Q: The target is a bacterial YlbF family regulator: MKLLKLKTKDPEQASTLLQEAISNELKLIQTGIDQLQAEIRTFEQKYRQSSKEFFRKYQQGKAGDQSDFIDWAGLYQLLLDLRQESLQLKEIEICN

The starting nanobody is: QVQLQESGGGLVQAGGSLRLSCAASGTIFSSDIMGWYRQAPGKEREFVAAIDYNGYIIYADSVKGRFTISRDNAKNTVYLQMNSLKPEDTAVYYCAVHRVSRVTYRVTRYWGQGTQVTVSS

Predicted complex (target, then binder):
Amino acid sequence: MKLLKLKTKDPEQASTLLQEAISNELKLIQTGIDQLQAEIRTFEQKYRQSSKEFFRKYQQGKAGDQSDFIDWAGLYQLLLDLRQESLQLKEIEICN
Amino acid sequence: QVQLQESGGGLVQAGGSLRLSCAASGTIFSSDIMGWYRQAPGKEREFVAAIDYNGYIIYADSVKGRFTISRDNAKNTVYLQMNSLKPEDTAVYYCAVHRVSRVTYRVTRYWGQGTQVTVSS
């Protein structure tokens, strides 16, 4: 765990505001994750295949040639990105 | 938004080659997928090839082994090398960017104006 140094005139107020901003961003990210999972589920149902298996084939050049596979890959990549952002935000500890 | 400008189309004899380029202006995100579609007169626009920021690619079966897509992320430019061209490859070729909206979580497509490719027998 590495420290990030911030300068402010009021550390206690800044700490409270940052914690609230992080909490609000985590809620927005979770809403996005839920919405992406719903969109992705339509592809999983249509093609009777999990997105994890599809994406592995996509990364190997073996996904096939359906044009909506581009949409599926983009949605799944954004889902992975949001999950990583959520983990990174959850790891921030604000110390006073 | 994104504006797309294609170049490299033209007339070529069957068996020949062409290289298409598409330069994007505006912001291109690392989650954006760039690609090519084509539309022959009286037909629906069809997928040709797409490449993501990391270099992962999808080709339509009709072009596999003949077409190669590539991407220069520093220039926000996508290329389509078309070899062993056939008369059935004749179409207007459109550059596209596929973007997942962080507001709606739906895919939005941005289109170029198209470039004509004509393959004579």

A: All structures and outcomes here are computed predictions, and none has been confirmed by experiment.

Q: Numbering sequentially along each chain, what does Arg109Leu do in the binder's CDR3?

A: Arg109 forms a salt bridge with target Asp71. The variant scores level with the starting design, which stays as the working design. Leucine makes no lasting contact, but binder His98 gains a hydrogen bond to Asp71, perhaps compensating.

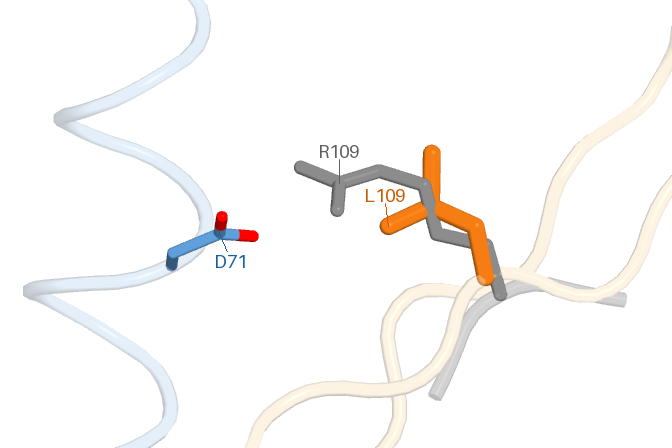
Arg109Leu near target Asp71, with the old side chain gray, the new one orange and target residues blue. Dashes in these pictures mark polar contacts in a single prediction; the description keeps to bonds found in a majority of the models.

Q: What about Tyr105Phe, also in CDR3?

A: Tyr105 lies against the target's helical Gly32, Gln35, Leu36 and Leu78. The mutation is expected neither to help nor to hurt, and is not kept. Phenylalanine meets the same residues, so the hydroxyl appears dispensable.

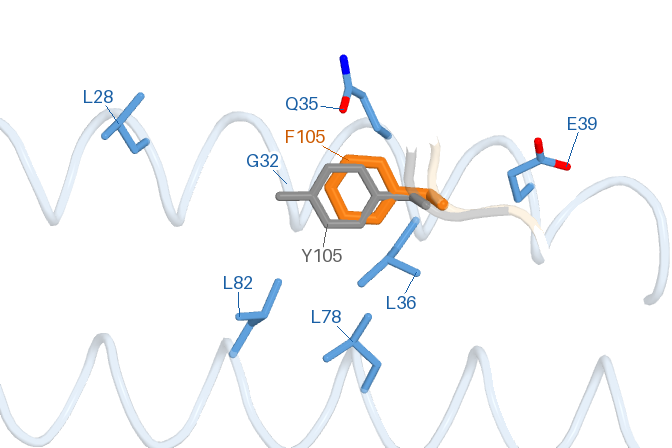
Tyr105Phe with target Gly32, Gln35, Leu36 and Leu78.

Q: And Asn54Arg+Ile58Asn in CDR2?

A: Asn54 only grazes target Gln77, while Ile58 rests on target Tyr58 and Phe69. This variant is more likely to bind, by the model, and becomes the working design. Arg54 leans on target Gln77 and forms a salt bridge with Asp81. Asn58 hydrogen-bonds to the backbone of target Tyr58, Lys62 and Ala63, which isoleucine's hydrocarbon side chain cannot do. Either mutation could account for the gain.

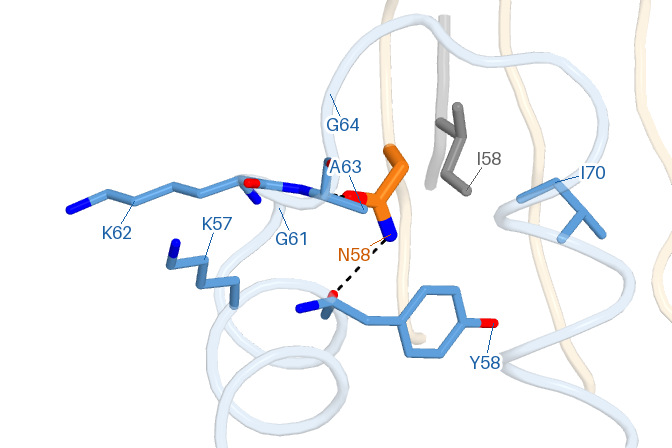
Ile58Asn with target Tyr58, Gly61, Lys62 and Ala63.

Q: How does Ser101Asp in CDR3 fare?

A: Ser101 just brushes target Leu78. The score is essentially unchanged, so serine stays. Aspartate finds no stable partner, and binder Arg106 loses its salt bridge to target Glu39 at no apparent cost.

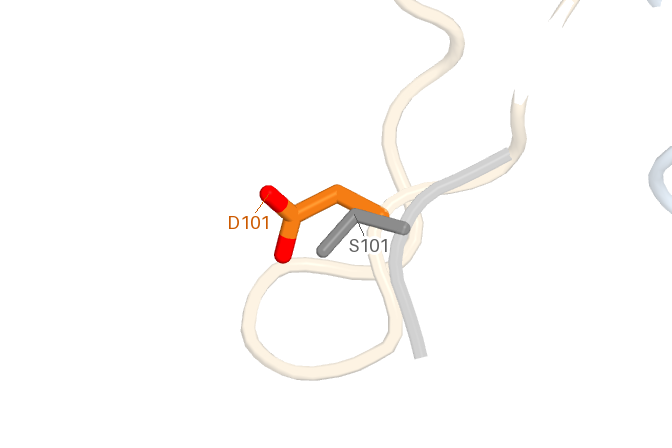
Ser101Asp, with no target residue close enough to draw.

Q: What happens with Arg109Tyr?

A: Arg109 still pairs with target Asp71. By the model, binding is about as likely as before, and the working design stands. Tyrosine hydrogen-bonds to Asp71, while packing shifts around target Ser67, Phe69 and Ile70. With leucine also tolerated, a positive charge seems optional here.

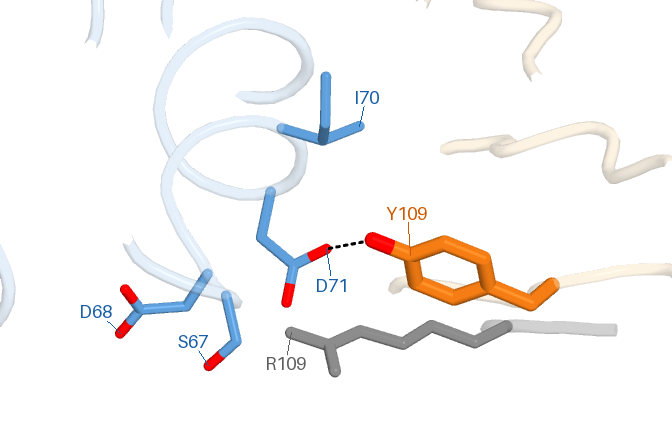
Arg109Tyr with target Ser67, Asp68, Ile70 and Asp71.

Q: And Tyr105Ala?

A: This removes the ring lying against target Gly32, Gln35, Leu36 and Leu78. The mutation is expected to help and joins the working design. Alanine touches only Gln35 and Leu36. Binder Arg102 gains a salt bridge to target Glu25, while Arg106 loses its link to Glu39. A small side chain may let CDR3 settle in a way that neither aromatic ring allows.

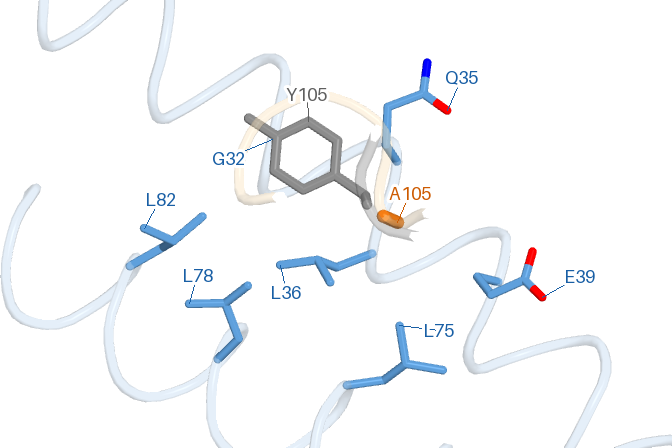
Tyr105Ala with target Gly32, Gln35, Leu36 and Leu78.

Q: What does Tyr56Phe do in CDR2?

A: Tyr56 sits against target Tyr58 and Gln59 and hydrogen-bonds to the latter. The variant scores about the same as the working design and is set aside. Phenylalanine retains the packing without the hydrogen bond, suggesting that the bond adds little.

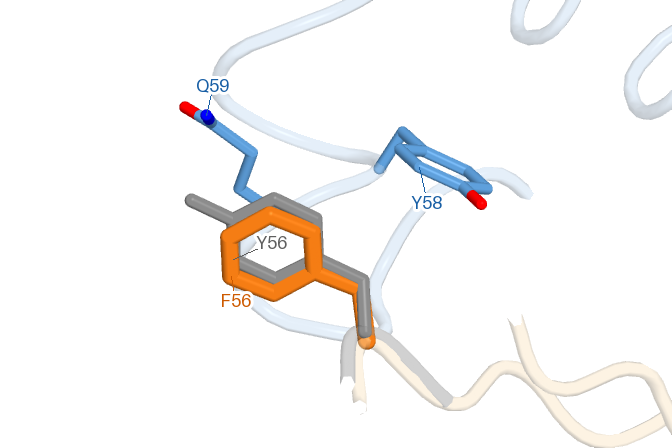
Tyr56Phe with target Tyr58 and Gln59.

Q: How about Asp52Tyr+Thr104Asp?

A: Asp52 in CDR2 hydrogen-bonds to target Tyr58, and Thr104 in CDR3 hardly reaches target Gln35. The pair scores below the working design and is dropped. Tyr52 keeps the hydrogen bond and presses on target Tyr58 and Ala73, while Asp104 remains peripheral. However, binder Asn58 loses its bonds to the backbone of target Lys62 and Ala63. The bulky ring may disturb that arrangement, though this variant cannot separate the mutations.

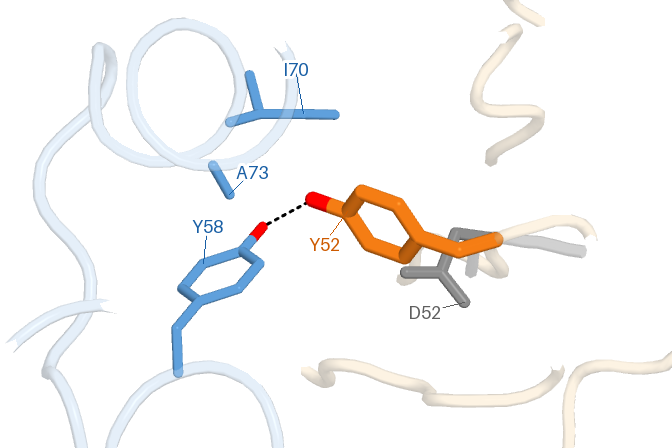
Asp52Tyr with target Tyr58, Ile70 and Ala73.

Q: What is the effect of Asn58Gly?

A: Binder Asn58 bonds to the backbone of target Tyr58, Lys62 and Ala63 and nestles against Gly61. The variant is less likely to bind, by the model, so asparagine stays. Glycine holds no lasting contact, and hydrogen bonds from binder Asp52, Asp61 and His98 disappear too. The amide probably anchors CDR2 to the target loop and steadies the wider interface.

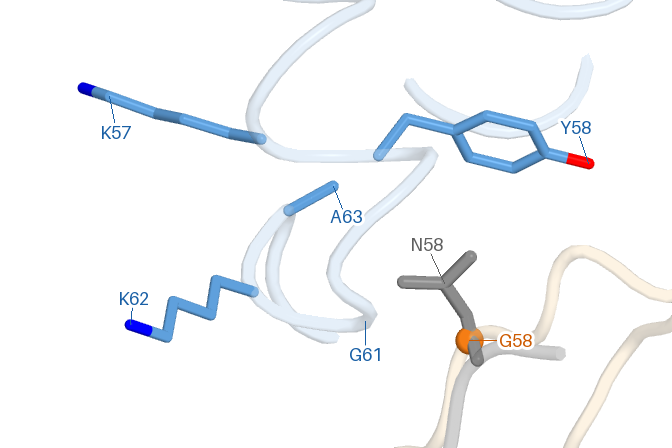
Asn58Gly with target Tyr58, Gly61, Lys62 and Ala63.

Q: What does Ser101Asp do now that the binder carries Ala105?

A: Ser101 again only skims target Leu78. This time the variant scores above the working design and replaces it. Aspartate is just as marginal to Leu78, so the contacts do not explain the gain. Its effect may depend on the shape CDR3 takes with Ala105.

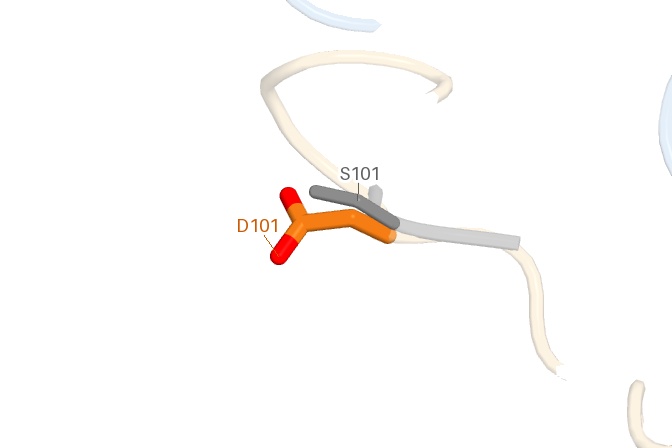
Ser101Asp, with no target residue near enough to show.

Q: And Asn58Asp?

A: This puts a charge on the binder residue that bonds to the backbone of target Tyr58, Lys62 and Ala63. It is expected to hurt and is not adopted. Aspartate merely grazes target Gly61, Ala63, Gly64 and Ile70. Although similar in shape to asparagine, it lacks the amide NH2 and cannot donate hydrogen bonds to backbone carbonyls, which probably explains the loss.

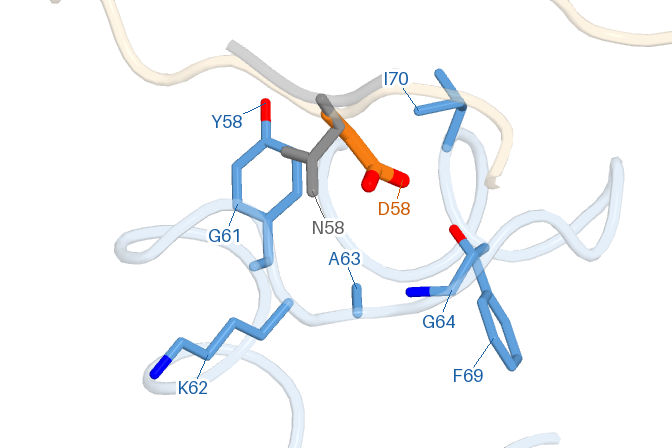
Asn58Asp with target Tyr58, Gly61, Lys62, Ala63, Gly64 and Ile70.

Q: How does Arg102Tyr+Ala105Lys fare in CDR3?

A: Arg102 forms salt bridges with target Glu25 and Glu85 and lies on Leu78, while Ala105 touches target Gln35 and Leu36. The variant scores far below the working design and is discarded. Tyr102 keeps only the Leu78 contact, and Lys105 adds target Gly32 without finding an acidic partner. Lost charge pairing, renewed bulk at position 105, or both could be responsible.

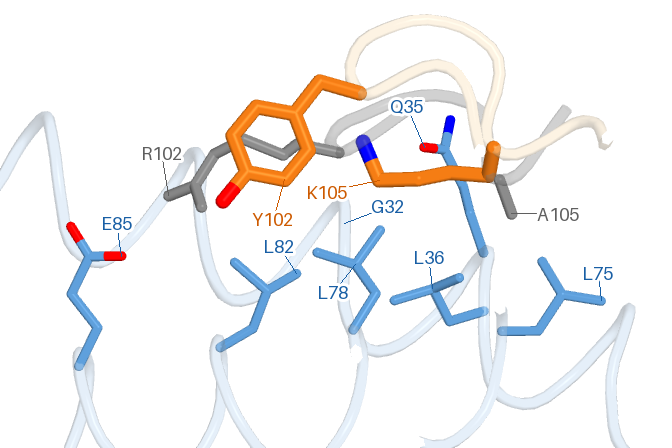
Arg102Tyr+Ala105Lys with target Gly32, Gln35, Leu36, Leu78 and Glu85.

Q: What about Tyr56His+Ile57Val in CDR2?

A: Tyr56 contacts target Tyr58 and Gln59, and Ile57 sits at the fringe of target Tyr58 and Gly61. The model finds binding about equally likely, so neither mutation is kept. Histidine preserves the packing without the Gln59 hydrogen bond, and valine is as peripheral as isoleucine, which may be why little changes.

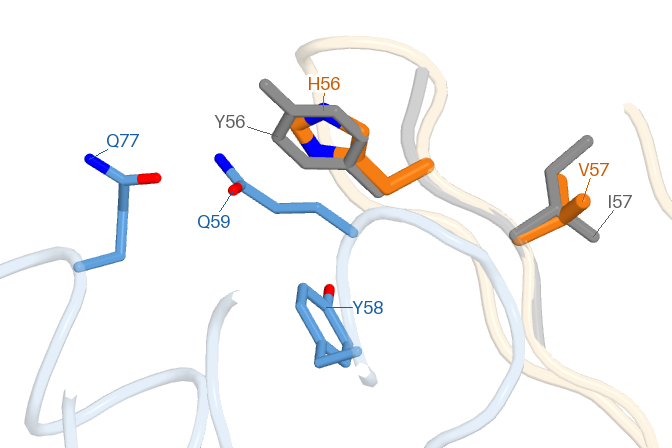
Tyr56His+Ile57Val with target Tyr58, Gln59 and Gln77.

Q: And Tyr56Arg+Thr104Val?

A: Tyr56 rests on target Tyr58 and Gln59, while Thr104 scarcely meets target Gln35. This pair is much less likely to bind, by the model, and the working design is unchanged. Arg56 still touches Gln59 and hydrogen-bonds to target Gln77, but leaves Tyr58. Val104 stays at the edge. Losing the packing on target Tyr58 is a plausible cause, although valine's part cannot be excluded.

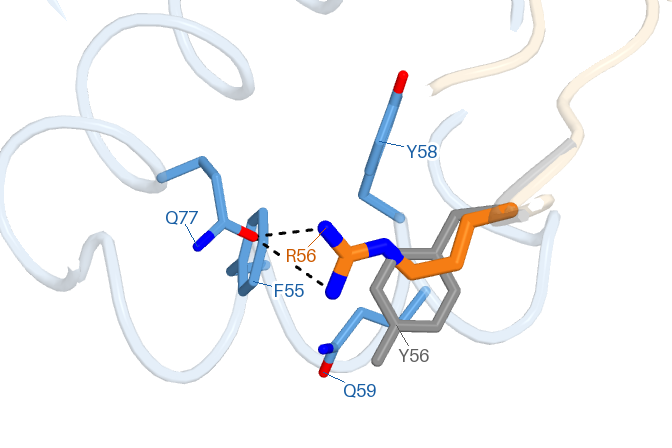
Tyr56Arg with target Phe55, Tyr58, Gln59 and Gln77.

Q: What does Tyr56Trp do?

A: It enlarges the ring that meets target Tyr58 and Gln59. No real change is expected, and tyrosine stays. Tryptophan keeps both contacts and reaches target Phe55, but lacks the hydrogen bond to Gln59. The site seems to accept extra bulk without rewarding it.

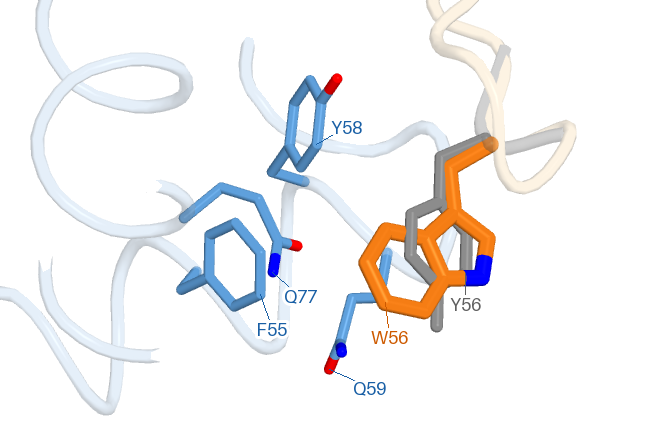
Tyr56Trp with target Phe55, Tyr58, Gln59 and Gln77.

Q: How does Thr104Asp behave alone?

A: Thr104 has only a glancing contact with target Gln35. The variant scores on a par with the working design and is left out. Aspartate is equally peripheral. This points to Asp52Tyr as the likelier problem in the earlier pair, although the binder has since gained Asp101.

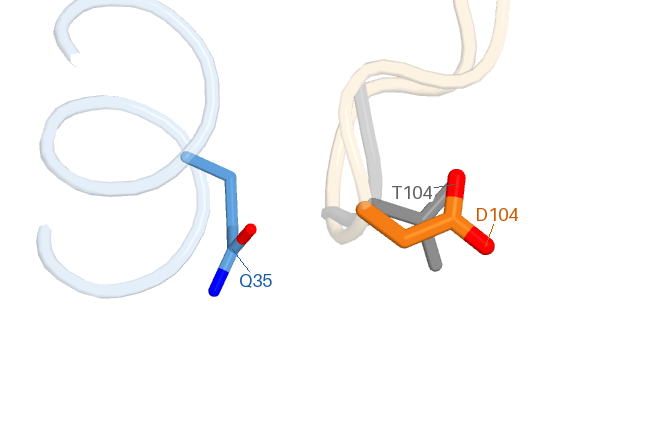
Thr104Asp with target Gln35.

Q: And Arg54Asn+Tyr56Asn?

A: Arg54 hydrogen-bonds to target Gln77 and pairs with Asp81, while Tyr56 lies on target Tyr58 and Gln59. Together the mutations are expected to make little difference, and they are not carried forward. Asn54 keeps the Gln77 bond without the salt bridge, and Asn56 still packs against both of tyrosine's partners. Position 56 apparently needs no ring, and Ile58Asn looks like the main source of the earlier CDR2 gain.

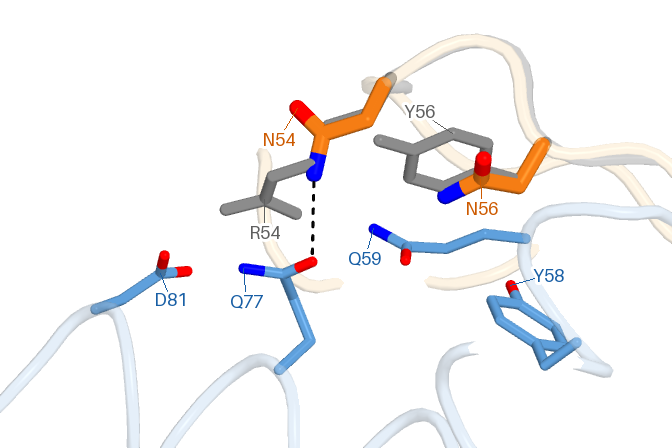
Arg54Asn+Tyr56Asn with target Tyr58, Gln59, Gln77 and Asp81.

Q: Which design is best overall?

A: It carries Asn54Arg+Ile58Asn+Ser101Asp+Tyr105Ala and scores far above the start, with a confidently predicted interface.

Its sequence is: QVQLQESGGGLVQAGGSLRLSCAASGTIFSSDIMGWYRQAPGKEREFVAAIDYRGYINYADSVKGRFTISRDNAKNTVYLQMNSLKPEDTAVYYCAVHRVDRVTARVTRYWGQGTQVTVSS

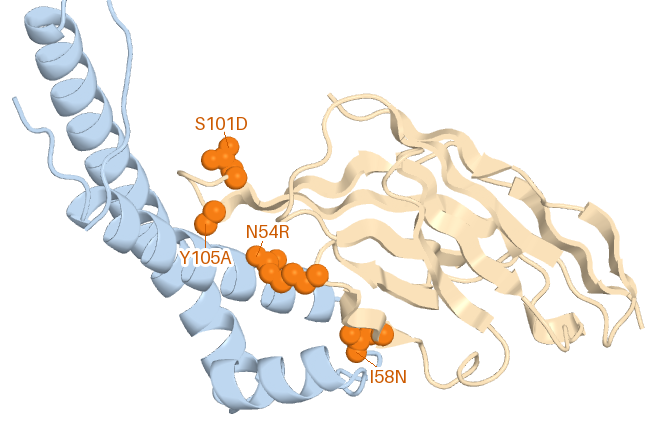
The final complex, with the target pale blue, the binder pale orange and side chains that differ from the start as orange spheres.

Q: What does this target want from a binder?

A: The predicted interface has a hydrophobic center. Binder Ile33, Phe47, Ala50 and His98 surround target Ile70, while Val100 and Val107 cover the helix around Leu75. These positions were never varied, so their importance is inferred from contacts alone.

In CDR2, the predictions favor asparagine at 58, whose neutral amide bonds to the backbone in and beside the target loop. Position 56 accepts various side chains that stay against target Tyr58, and a compact aspartate looks preferable at 52. In CDR3, they favor a small alanine at 105, aspartate at 101 alongside it, and probably arginine at 102 to reach target Glu25 and Glu85. The salt bridges from binder positions 54, 106 and 109 appear optional.

The predictions argue against glycine or aspartate at binder position 58, and against the pairs Asp52Tyr+Thr104Asp, Arg102Tyr+Ala105Lys and Tyr56Arg+Thr104Val. Overall, they favor well-placed polar groups and a side chain small enough to let CDR3 settle over simply adding contact area.